# Refining a Nanobody Against a Deinococcus DUF1795 Protein

The target is a DUF1795 domain-containing protein from Deinococcus.

Target sequence: MIRFLFLPTSCFLFALGSGLAAPLSDSAAPFQVNVPDGWVQRPYPNHLPGVLVIAPGTPPPVVLQFFYAPHKGKPNDTKMLADFIGGVEESMRGDGRGSVKQLSTRSLDVDGIKGTERQYDLTLKANGVTVRTKIWYGVSAKNLLSFQTTIGTAATPAQAAAFDKALKTVKFKR

Starting nanobody, numbered sequentially along the chain rather than by an antibody scheme: QVQLQESGGGLVQAGGSLRLSCAASGSTFNIYLTGWYRQAPGKQREFVAISLLVQLNYAGSVKGRFTISRDNAKNTVYLQMNSLEPEDTAVYYCNVQNTDGEYWGQGTQVTVSA

Here is the predicted structure of the unmutated complex.
């Protein structure tokens, strides 16, 4: 009798499922970050180091990207950073697939690494739809770091806020 | 589950163009990544083009010549290949990823003659 009353006591997760956070699945990452529970995590493409974190939905309304790459440069290497962000911006333009409008750029510290946050509106040529893309990028002693999101028009407010919430939880491994 | 069928390969003269098609069926609405890879005889399969949602990435050797695209109404992914060179000769594979997994087509041969 009493045994059955105690079995469900650890099931409080039912009430908190959509609000819970989960760690990244990549244990080799040089950082920890919490992402929304229940979002699917997949390796970054082309054997590059990192994780994609995909919101539920069809099509997925939000994707987070957590990319890292070992480097032999200096911390805060401005040429390396300029070359990197130039490549990311080129990938957004995608051979004229859409137009890219930079909305903001600012310095942003993430767990003691001084980086840059940029936001863009990306207007797709095919249907005139505009999506929001955000990136934080920086250089630690050991790694080039790039954290990104694409926020589609079907994103809920909670899904649209997921990147900013995740960034606040970042802890770099020493 | 996603099933992929490539078409549009063939023989073309150097400087010519081809458009590869990849018809997708099944769980196509939750696809977040589409891509094209190729394998030349005696070589490893290599990356050609990827679309990760709105972001496009190309191998350096095809940049400016090849274009990946998707027609959602037809559930079809395309690779437009322009200014073809003999070095582009390979079997081309379509790849997609959705939240359930990664899927590959069986490939289509592209042969570029001098």
């Amino acid at each position: 009798m009493i045994r059955f009353l105690f079995l469900p006591t650890s099931c409080f997760l039912f009430a908190l499922g959509s609000g819970l956070a989960a760690p990244l699945s990549d244990s080799a990452a040089p950082f920890q970050v919490n992402v929304p529970d229940g979002w699917v995590q997949r390796p970054y493409p082309n054997h590059l180091p990192g994780v994609l974190v995909i919101a539920p939905g069809t099509p997925p309304p939000v994707v987070l990207q957590f990319f890292y790459a070992p480097h032999k440069g200096k911390p805060n290497d401005t040429k390396m950073l300029a070359d990197f962000i130039g490549g990311v911006e080129e990938s957004m333009r995608g051979d004229g697939r859409g137009s890219v409008k930079q909305l903001s750029t600012r310095s942003l510290d993430v767990d003691g690494i001084k980086g840059t946050e940029r936001q863009y509106d990306l207007t797709l040529k095919a249907n005139g739809v505009t999506v929001r893309t955000k990136i934080w990028y920086g250089v630690s002693a050991k790694n080039l770091l790039s954290f990104q999101t694409t926020i589609g028009t079907a994103a809920t407010p909670a899904q649209a806020a997921a990147f900013d919430k995740a960034l606040k939880t970042v802890k770099f491994k020493r | 589950q996603v099933q992929l069928q490539e078409s549009g390969g063939g023989l073309v003269q150097a400087g010519g163009s081809l458009r590869l098609s990849c018809a997708a069926s099944g769980s196509t609405f939750n696809i977040y990544l589409t891509g094209w890879y190729r394998q030349a005889p005696g070589k490893q399969r290599e990356f050609v083009a990827i679309s990760l949602l709105v972001q496009l990435n190309y191998a350096g050797s095809v940049k400016g010549r090849f274009t990946i695209s998707r027609d959602n109404a037809k559930n079809t992914v395309y690779l437009q290949m322009n200014s073809l060179e003999p070095e582009d000769t390979a079997v081309y594979y379509c790849n997609v990823q959705n939240t359930d997994g990664e899927y590959w087509g069986q490939g289509t041969q592209v042969t570029v003659s001098a």

All structures and binding effects described here are predicted by computation, not measured in a laboratory.

## CDR1 and CDR3 around target Ile54

Step 1 makes two substitutions in the binder, Y32A in CDR1 and T99S in CDR3. Tyr32 rests against target Arg42, Leu52 and Ile54, while Thr99 touches target Val40 and Ile54 and has a backbone hydrogen bond to Arg42. The variant ranks far lower than the starting design, which remains the current lead. No reliable binding pose emerges. Both substitutions remove carbon from the same largely nonpolar patch, so lost packing is a likely cause.

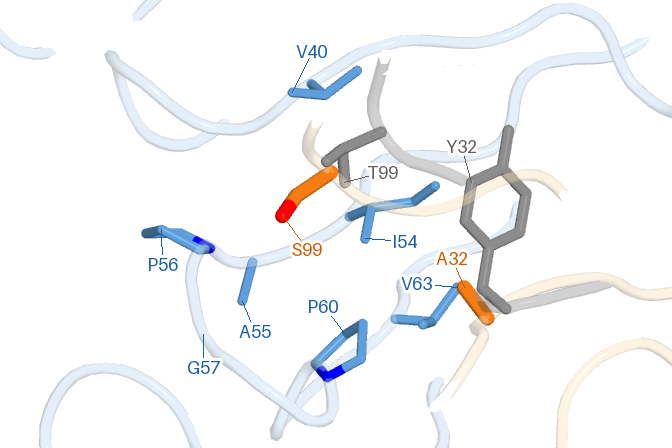
T99S and Y32A near target Val40, Ile54 and Pro60, with old side chains in gray, new ones in orange and target residues in blue. Throughout, dashed lines are the polar contacts of just the one model drawn; the text goes by what most predictions agree on, which may be fewer bonds.

Step 2 combines F29D with T99R. Binder Phe29 leans on target Thr58, and Thr99 lies over target Val40 and Ile54. Predicted affinity is higher, and this design becomes the current lead. Asp29 still touches target Thr58. Arg99 keeps the threonine's contacts, extends across target Ala55 and Pro56, and hydrogen-bonds to the target backbone at Gly38 and Ala55. Binder Tyr32 also reaches target Pro60, though binder Tyr37 loses its hydrogen bond to target Asn46. Arginine's reach may help, but Asp29 could also account for the gain.

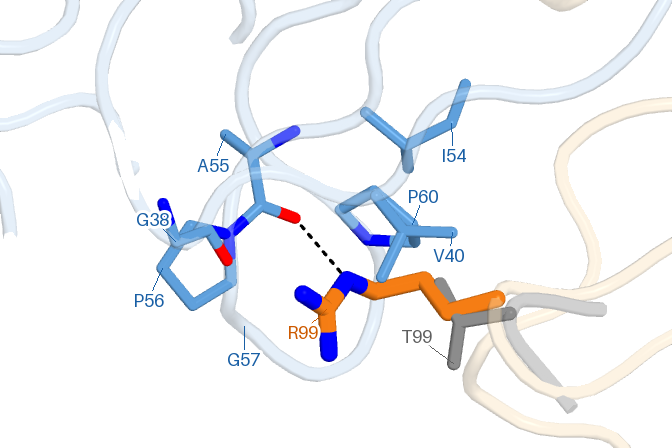
T99R beside target Gly38, Val40, Ile54, Ala55 and Pro56.

## CDR2 and the flanking loops

Step 3 introduces L52F and Y58T in CDR2. Binder Leu52 sits against the target's own Leu52 and Gln65, and binder Tyr58 touches and hydrogen-bonds to target Asp95. The result is a poorer predicted binder and is set aside. Phe52 adds contact with target Pro45, but Thr58 has no lasting partner. Despite some new contacts elsewhere, hydrogen bonds to target Gln65 and Arg42 disappear. Threonine is probably too short to replace tyrosine, and the phenyl ring may displace its neighbors.

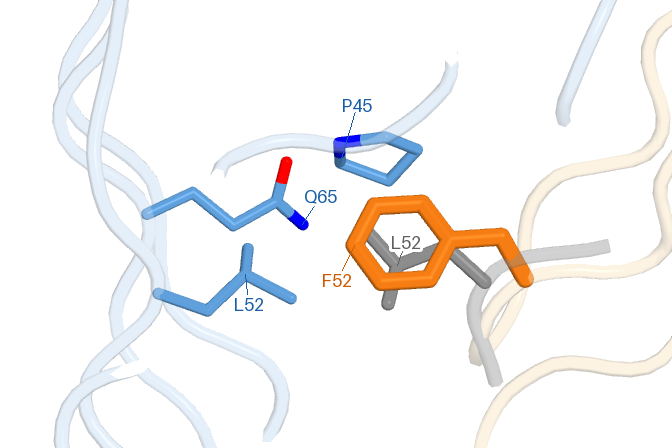
L52F with target Pro45, Leu52 and Gln65.

Step 4 tests R99K alone. Binder Arg99 spans target Val40, Ile54, Ala55 and Pro56 while hydrogen-bonding to the nearby backbone. Predicted affinity is much lower, so arginine stays. Lys99 retains only the backbone hydrogen bond to target Arg42, and binder Tyr58 loses its bond to target Asp95. Positive charge alone is evidently insufficient. The flexible lysine seems not to settle onto this surface as arginine and threonine do.

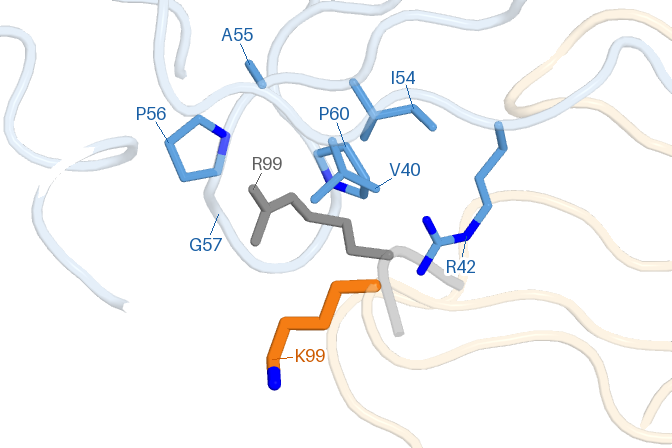
R99K among target Val40, Arg42, Ile54, Ala55 and Pro56.

Step 5 pairs Y32P with L56R. Binder Tyr32 covers target Leu52, Ile54 and Pro60. Binder Leu56 makes a backbone-to-backbone hydrogen bond with target Ser91 and lies against target Gly94 and Arg97. The pair ranks far lower and is dropped. The binder cannot be placed with confidence, so explanations are tentative: proline removes the aromatic ring and constrains CDR1, while the new arginine may repel target Arg97.

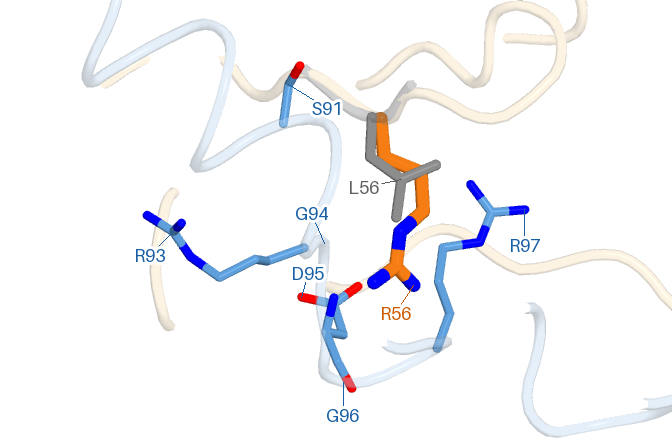
L56R, laid onto the earlier design's pose, near target Ser91, Gly94, Asp95 and Arg97.

Step 6 makes L56I and R99V, changing the binder leucine beside target Ser91, Gly94 and Arg97 and the binder arginine over target Val40 and Ile54 through Pro56. Predicted affinity is about the same, and the current lead stands. Ile56 reproduces the leucine's contacts. Val99 keeps only target Val40 and the backbone bond to Arg42, while binder Gln55 gains a hydrogen bond to target Ser91. A compact nonpolar contact may suffice at position 99, or the CDR2 change may offset a loss there.

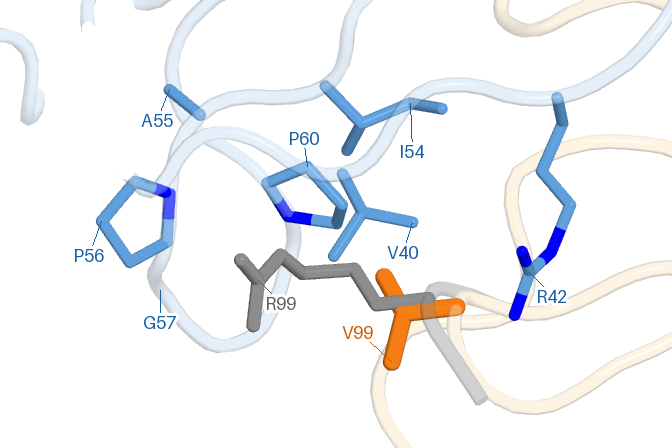
R99V with target Val40, Arg42, Ile54 and Pro56.

Step 7 brings in L33R and L53I. Binder Leu33 touches target Pro45, and binder Leu53 meets target Val63 and Thr150. This is a far poorer predicted binder, and neither substitution is kept. Its pose is too uncertain to assign contacts. A charged arginine may suit the nonpolar proline poorly, although isoleucine's different branching could also interfere.

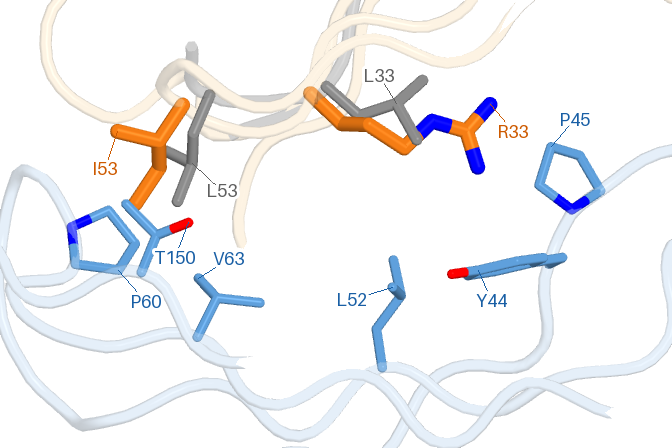
L53I and L33R near target Pro45, Val63 and Thr150.

Step 8 makes the single substitution L53N, placing a polar amide where binder Leu53 contacts target Val63 and Thr150. The variant ranks about level with the current lead, which is retained. Asn53 touches only Thr150 of that pair. Binder Val54 loses target Val131, and binder Gln55 gains a hydrogen bond to target Ser91. These changes may balance, suggesting that position 53 need not be strictly hydrophobic.

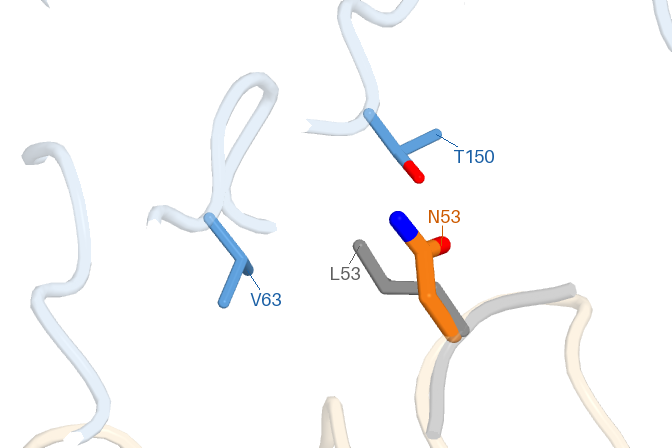
L53N next to target Val63 and Thr150.

## From target Arg42 and Thr58 across to Ser91

Step 9 combines N30S with Q97E. Binder Asn30 rests on target Thr58, while binder Gln97 only grazes target Arg42 and Pro43. The design ranks higher, and both substitutions pass into the current lead. Ser30 preserves the Thr58 contact, and Glu97 forms a salt bridge with target Arg42, although binder Arg99 and Asp100 lose their backbone hydrogen bonds to that residue. Charge pairing is a plausible source of the gain, but its effect cannot be separated from that of Ser30.

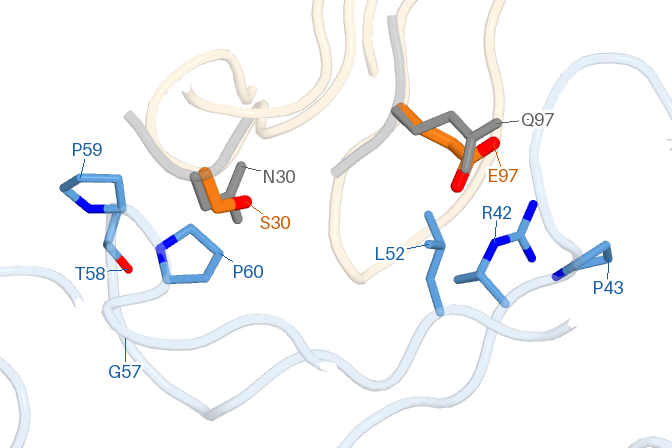
N30S and Q97E with target Arg42, Pro43 and Thr58.

Step 10 tries S30K and L52I. Binder Ser30 contacts target Thr58, and binder Leu52 contacts target Leu52 and Gln65. Predicted affinity is far lower, leaving the current lead in place. No dependable pose is found. Isoleucine branches closer to the backbone than leucine and may fit the site badly, or the long, charged lysine may be hard to accommodate.

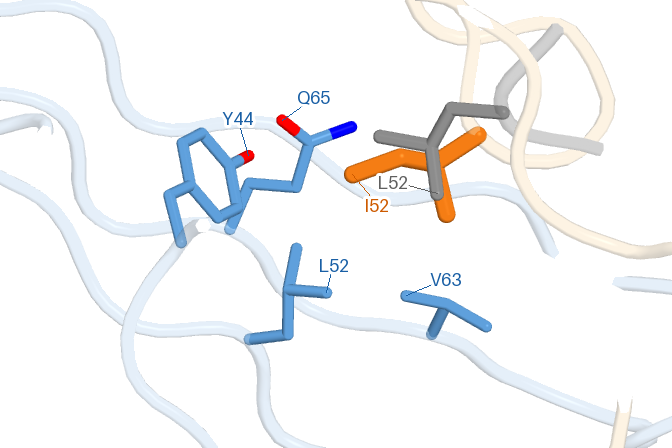
L52I among target Tyr44, Leu52, Val63 and Gln65.

Step 11 applies L56I and R99V again, now alongside Ser30 and Glu97. Binder Leu56 still meets target Ser91, Gly94 and Arg97, and binder Arg99 covers target Val40, Ile54, Ala55, Pro56 and Pro60. The ranking is essentially unchanged, and the pair is not adopted. Ile56 keeps the leucine's contacts, Val99 touches only target Val40, and binder Gln55 again bonds to target Ser91. Since valine retains the Val40 contact that lysine loses, this packing may matter more than charge.

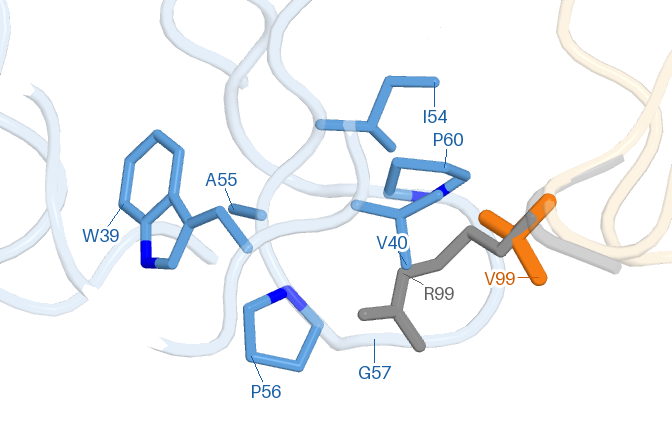
R99V near target Trp39, Val40, Ile54 and Pro60.

Step 12 introduces V54Q and L56S. Binder Val54 nestles against target Leu122 and Val131, with a backbone hydrogen bond to target Arg97. Binder Leu56 lies along target Gly94 and Arg97. The variant is a poorer predicted binder and is discarded. Gln54 touches target Leu124 and Val131, while Ser56 keeps only the backbone bond with target Ser91. Binder Gln55 also loses its hydrogen bond to target Gln65. Glutamine probably suits the hydrophobic patch less well, and serine appears too small to replace leucine's packing.

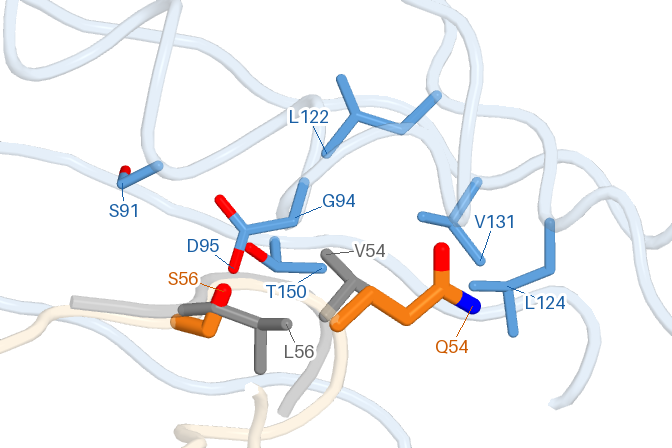
V54Q and L56S with target Ser91, Gly94, Leu122, Leu124 and Val131.

## The interface margins and CDR2

Step 13 makes D100E in CDR3, where binder Asp100 has no persistent contact with the target. Predicted affinity hardly changes, and aspartate stays. Glu100 finds no regular partner either, so moving the same charge slightly farther out seems to matter little.

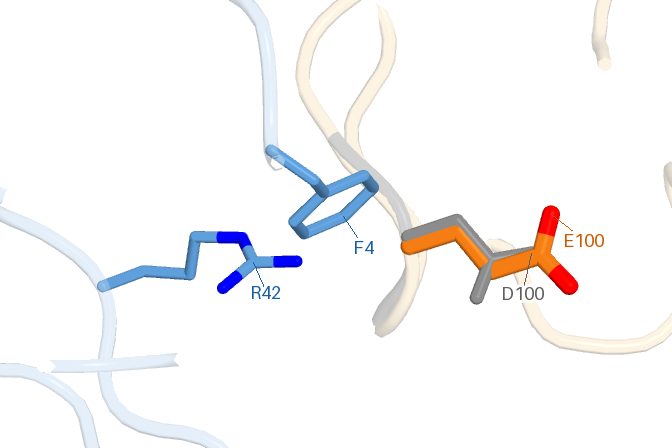
D100E with target Phe4 and Arg42.

Step 14 pairs L52I with L56V. The first binder leucine touches target Leu52 and Gln65, and the second touches target Ser91, Gly94 and Arg97. The design ranks lower, so both leucines remain. Ile52 exchanges its former partners for target Pro45. Val56 holds on to target Ser91 and Gly94 but loses Arg97. Both replacements are still hydrophobic, which points to shape and reach as the likely difficulty.

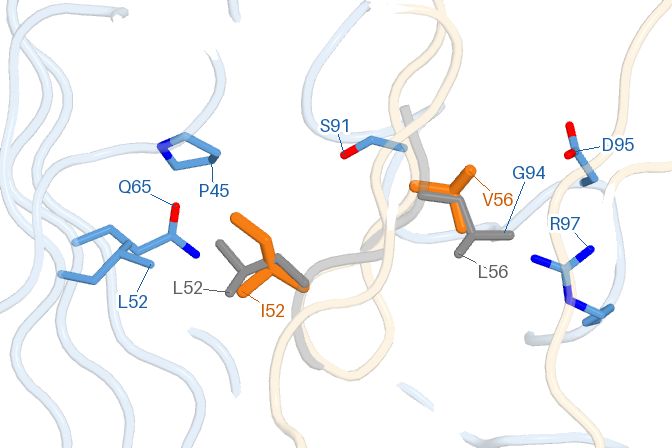
L56V and L52I near target Pro45, Leu52, Gln65, Ser91 and Arg97.

Step 15 tests I31F in CDR1, where binder Ile31 makes no sustained contact with the target. The variant is a better predicted binder and becomes the current lead. Phe31 also stays clear of the target, while binder Arg99 gains a hydrogen bond to the backbone of target Ile54 and loses contact with target Pro60. The ring might influence loop conformation, but the contacts do not clearly explain the gain.

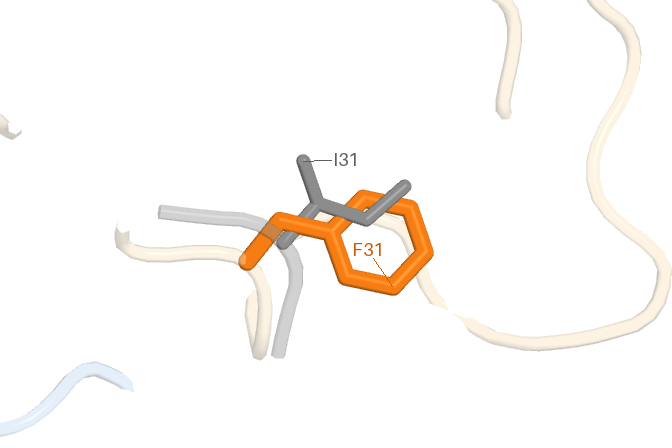
I31F, with no target residue close enough to be drawn.

Step 16 combines S51K and L56P. Binder Ser51 just brushes target Arg97, and binder Leu56 pairs its backbone with target Ser91 while touching Gly94 and Arg97. Predicted affinity is much lower, and the pair is rejected. Lys51 forms a salt bridge with target Asp95, but Pro56 loses the backbone pairing and the Arg97 contact, though a hydrogen bond to Ser91 remains. Binder Gln55 loses its bonds to target Gln65 and Gln148, and binder Val54 leaves target Leu122. Proline, rigid and lacking a backbone NH, may distort CDR2 more than a salt bridge can repay.

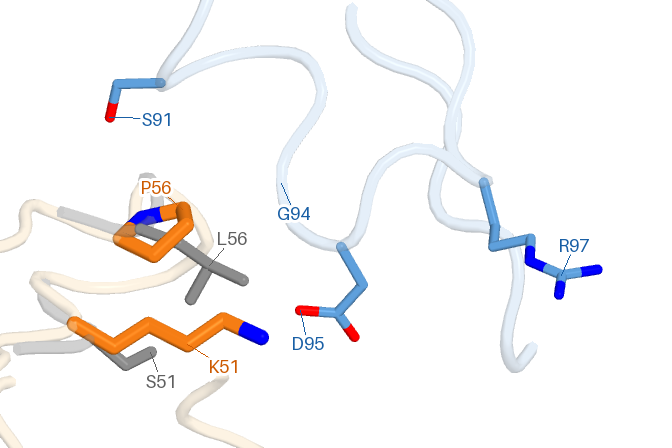
L56P and S51K beside target Ser91, Gly94, Asp95 and Arg97.

Step 17 makes G101L, at a binder glycine in only glancing contact with target Arg42. The variant ranks lower, and glycine is retained. Leu101 engages target Arg42 no more closely, so the contacts offer no explanation. CDR3 may need glycine's small size or backbone freedom here.

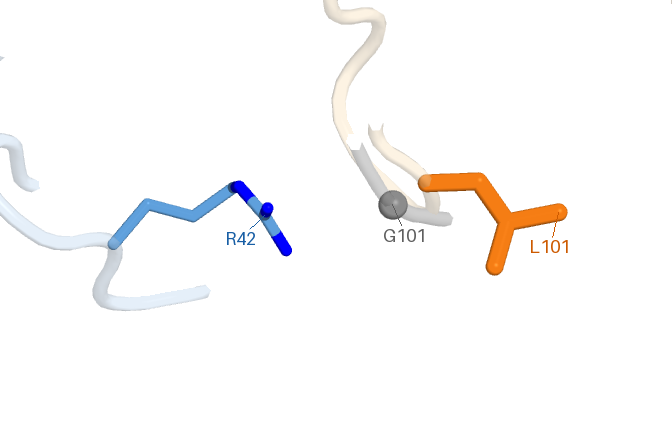
G101L near target Arg42.

## The interface as a whole

The best design overall comes from step 15 and carries F29D, N30S, I31F, Q97E and T99R. It ranks far higher than the starting nanobody, and its interface is predicted with confidence.

Final sequence: QVQLQESGGGLVQAGGSLRLSCAASGSTDSFYLTGWYRQAPGKQREFVAISLLVQLNYAGSVKGRFTISRDNAKNTVYLQMNSLEPEDTAVYYCNVENRDGEYWGQGTQVTVSA

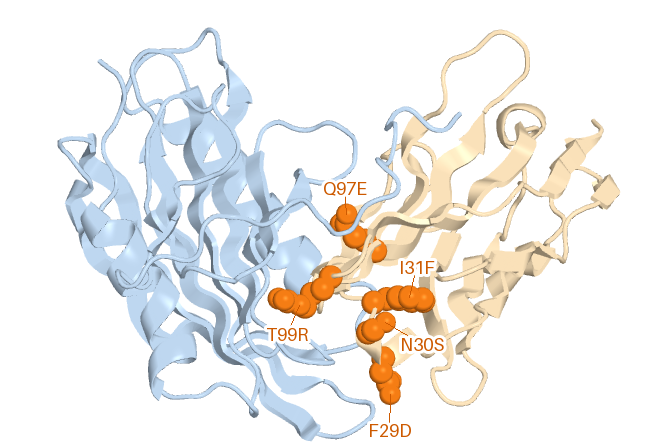
The whole final complex, with the target in pale blue, the binder in pale orange and side chains that differ from the start as orange spheres.

The predictions favor leaving CDR2 intact. Binder Leu52 fits against target Leu52 and Gln65, and Val54 supplies a small nonpolar group to target Leu122, Leu124 and Val131. The amide of binder Gln55 hydrogen-bonds to target Gln65 and Gln148. Position 56 appears to need a backbone that can pair with target Ser91 and a leucine or isoleucine that reaches target Arg97. Position 53 accepts leucine or asparagine. Binder Tyr58 bonds to target Asp95, while framework Phe47 and Lys63, never varied, meet target Asn46 and Glu90 respectively.

In the binder's other loops, the favored design has aromatic Tyr32 over target Leu52, Ile54 and Pro60, nonpolar Leu33 on target Pro45, and acidic Glu97 opposite target Arg42. Position 99 seems to need packing on target Val40, supplied by arginine or, in company with Ile56, by valine. Binder Phe31 and Gly101 are preferred despite little or no direct contact.

The predictions argue most directly against lysine at binder position 99 and leucine at 101. Paired substitutions, whose individual effects remain uncertain, also warn against removing the ring at 32, adding charge at 33, reshaping Leu52, making 54 polar, shortening Tyr58, or placing a small residue, arginine or proline at 56.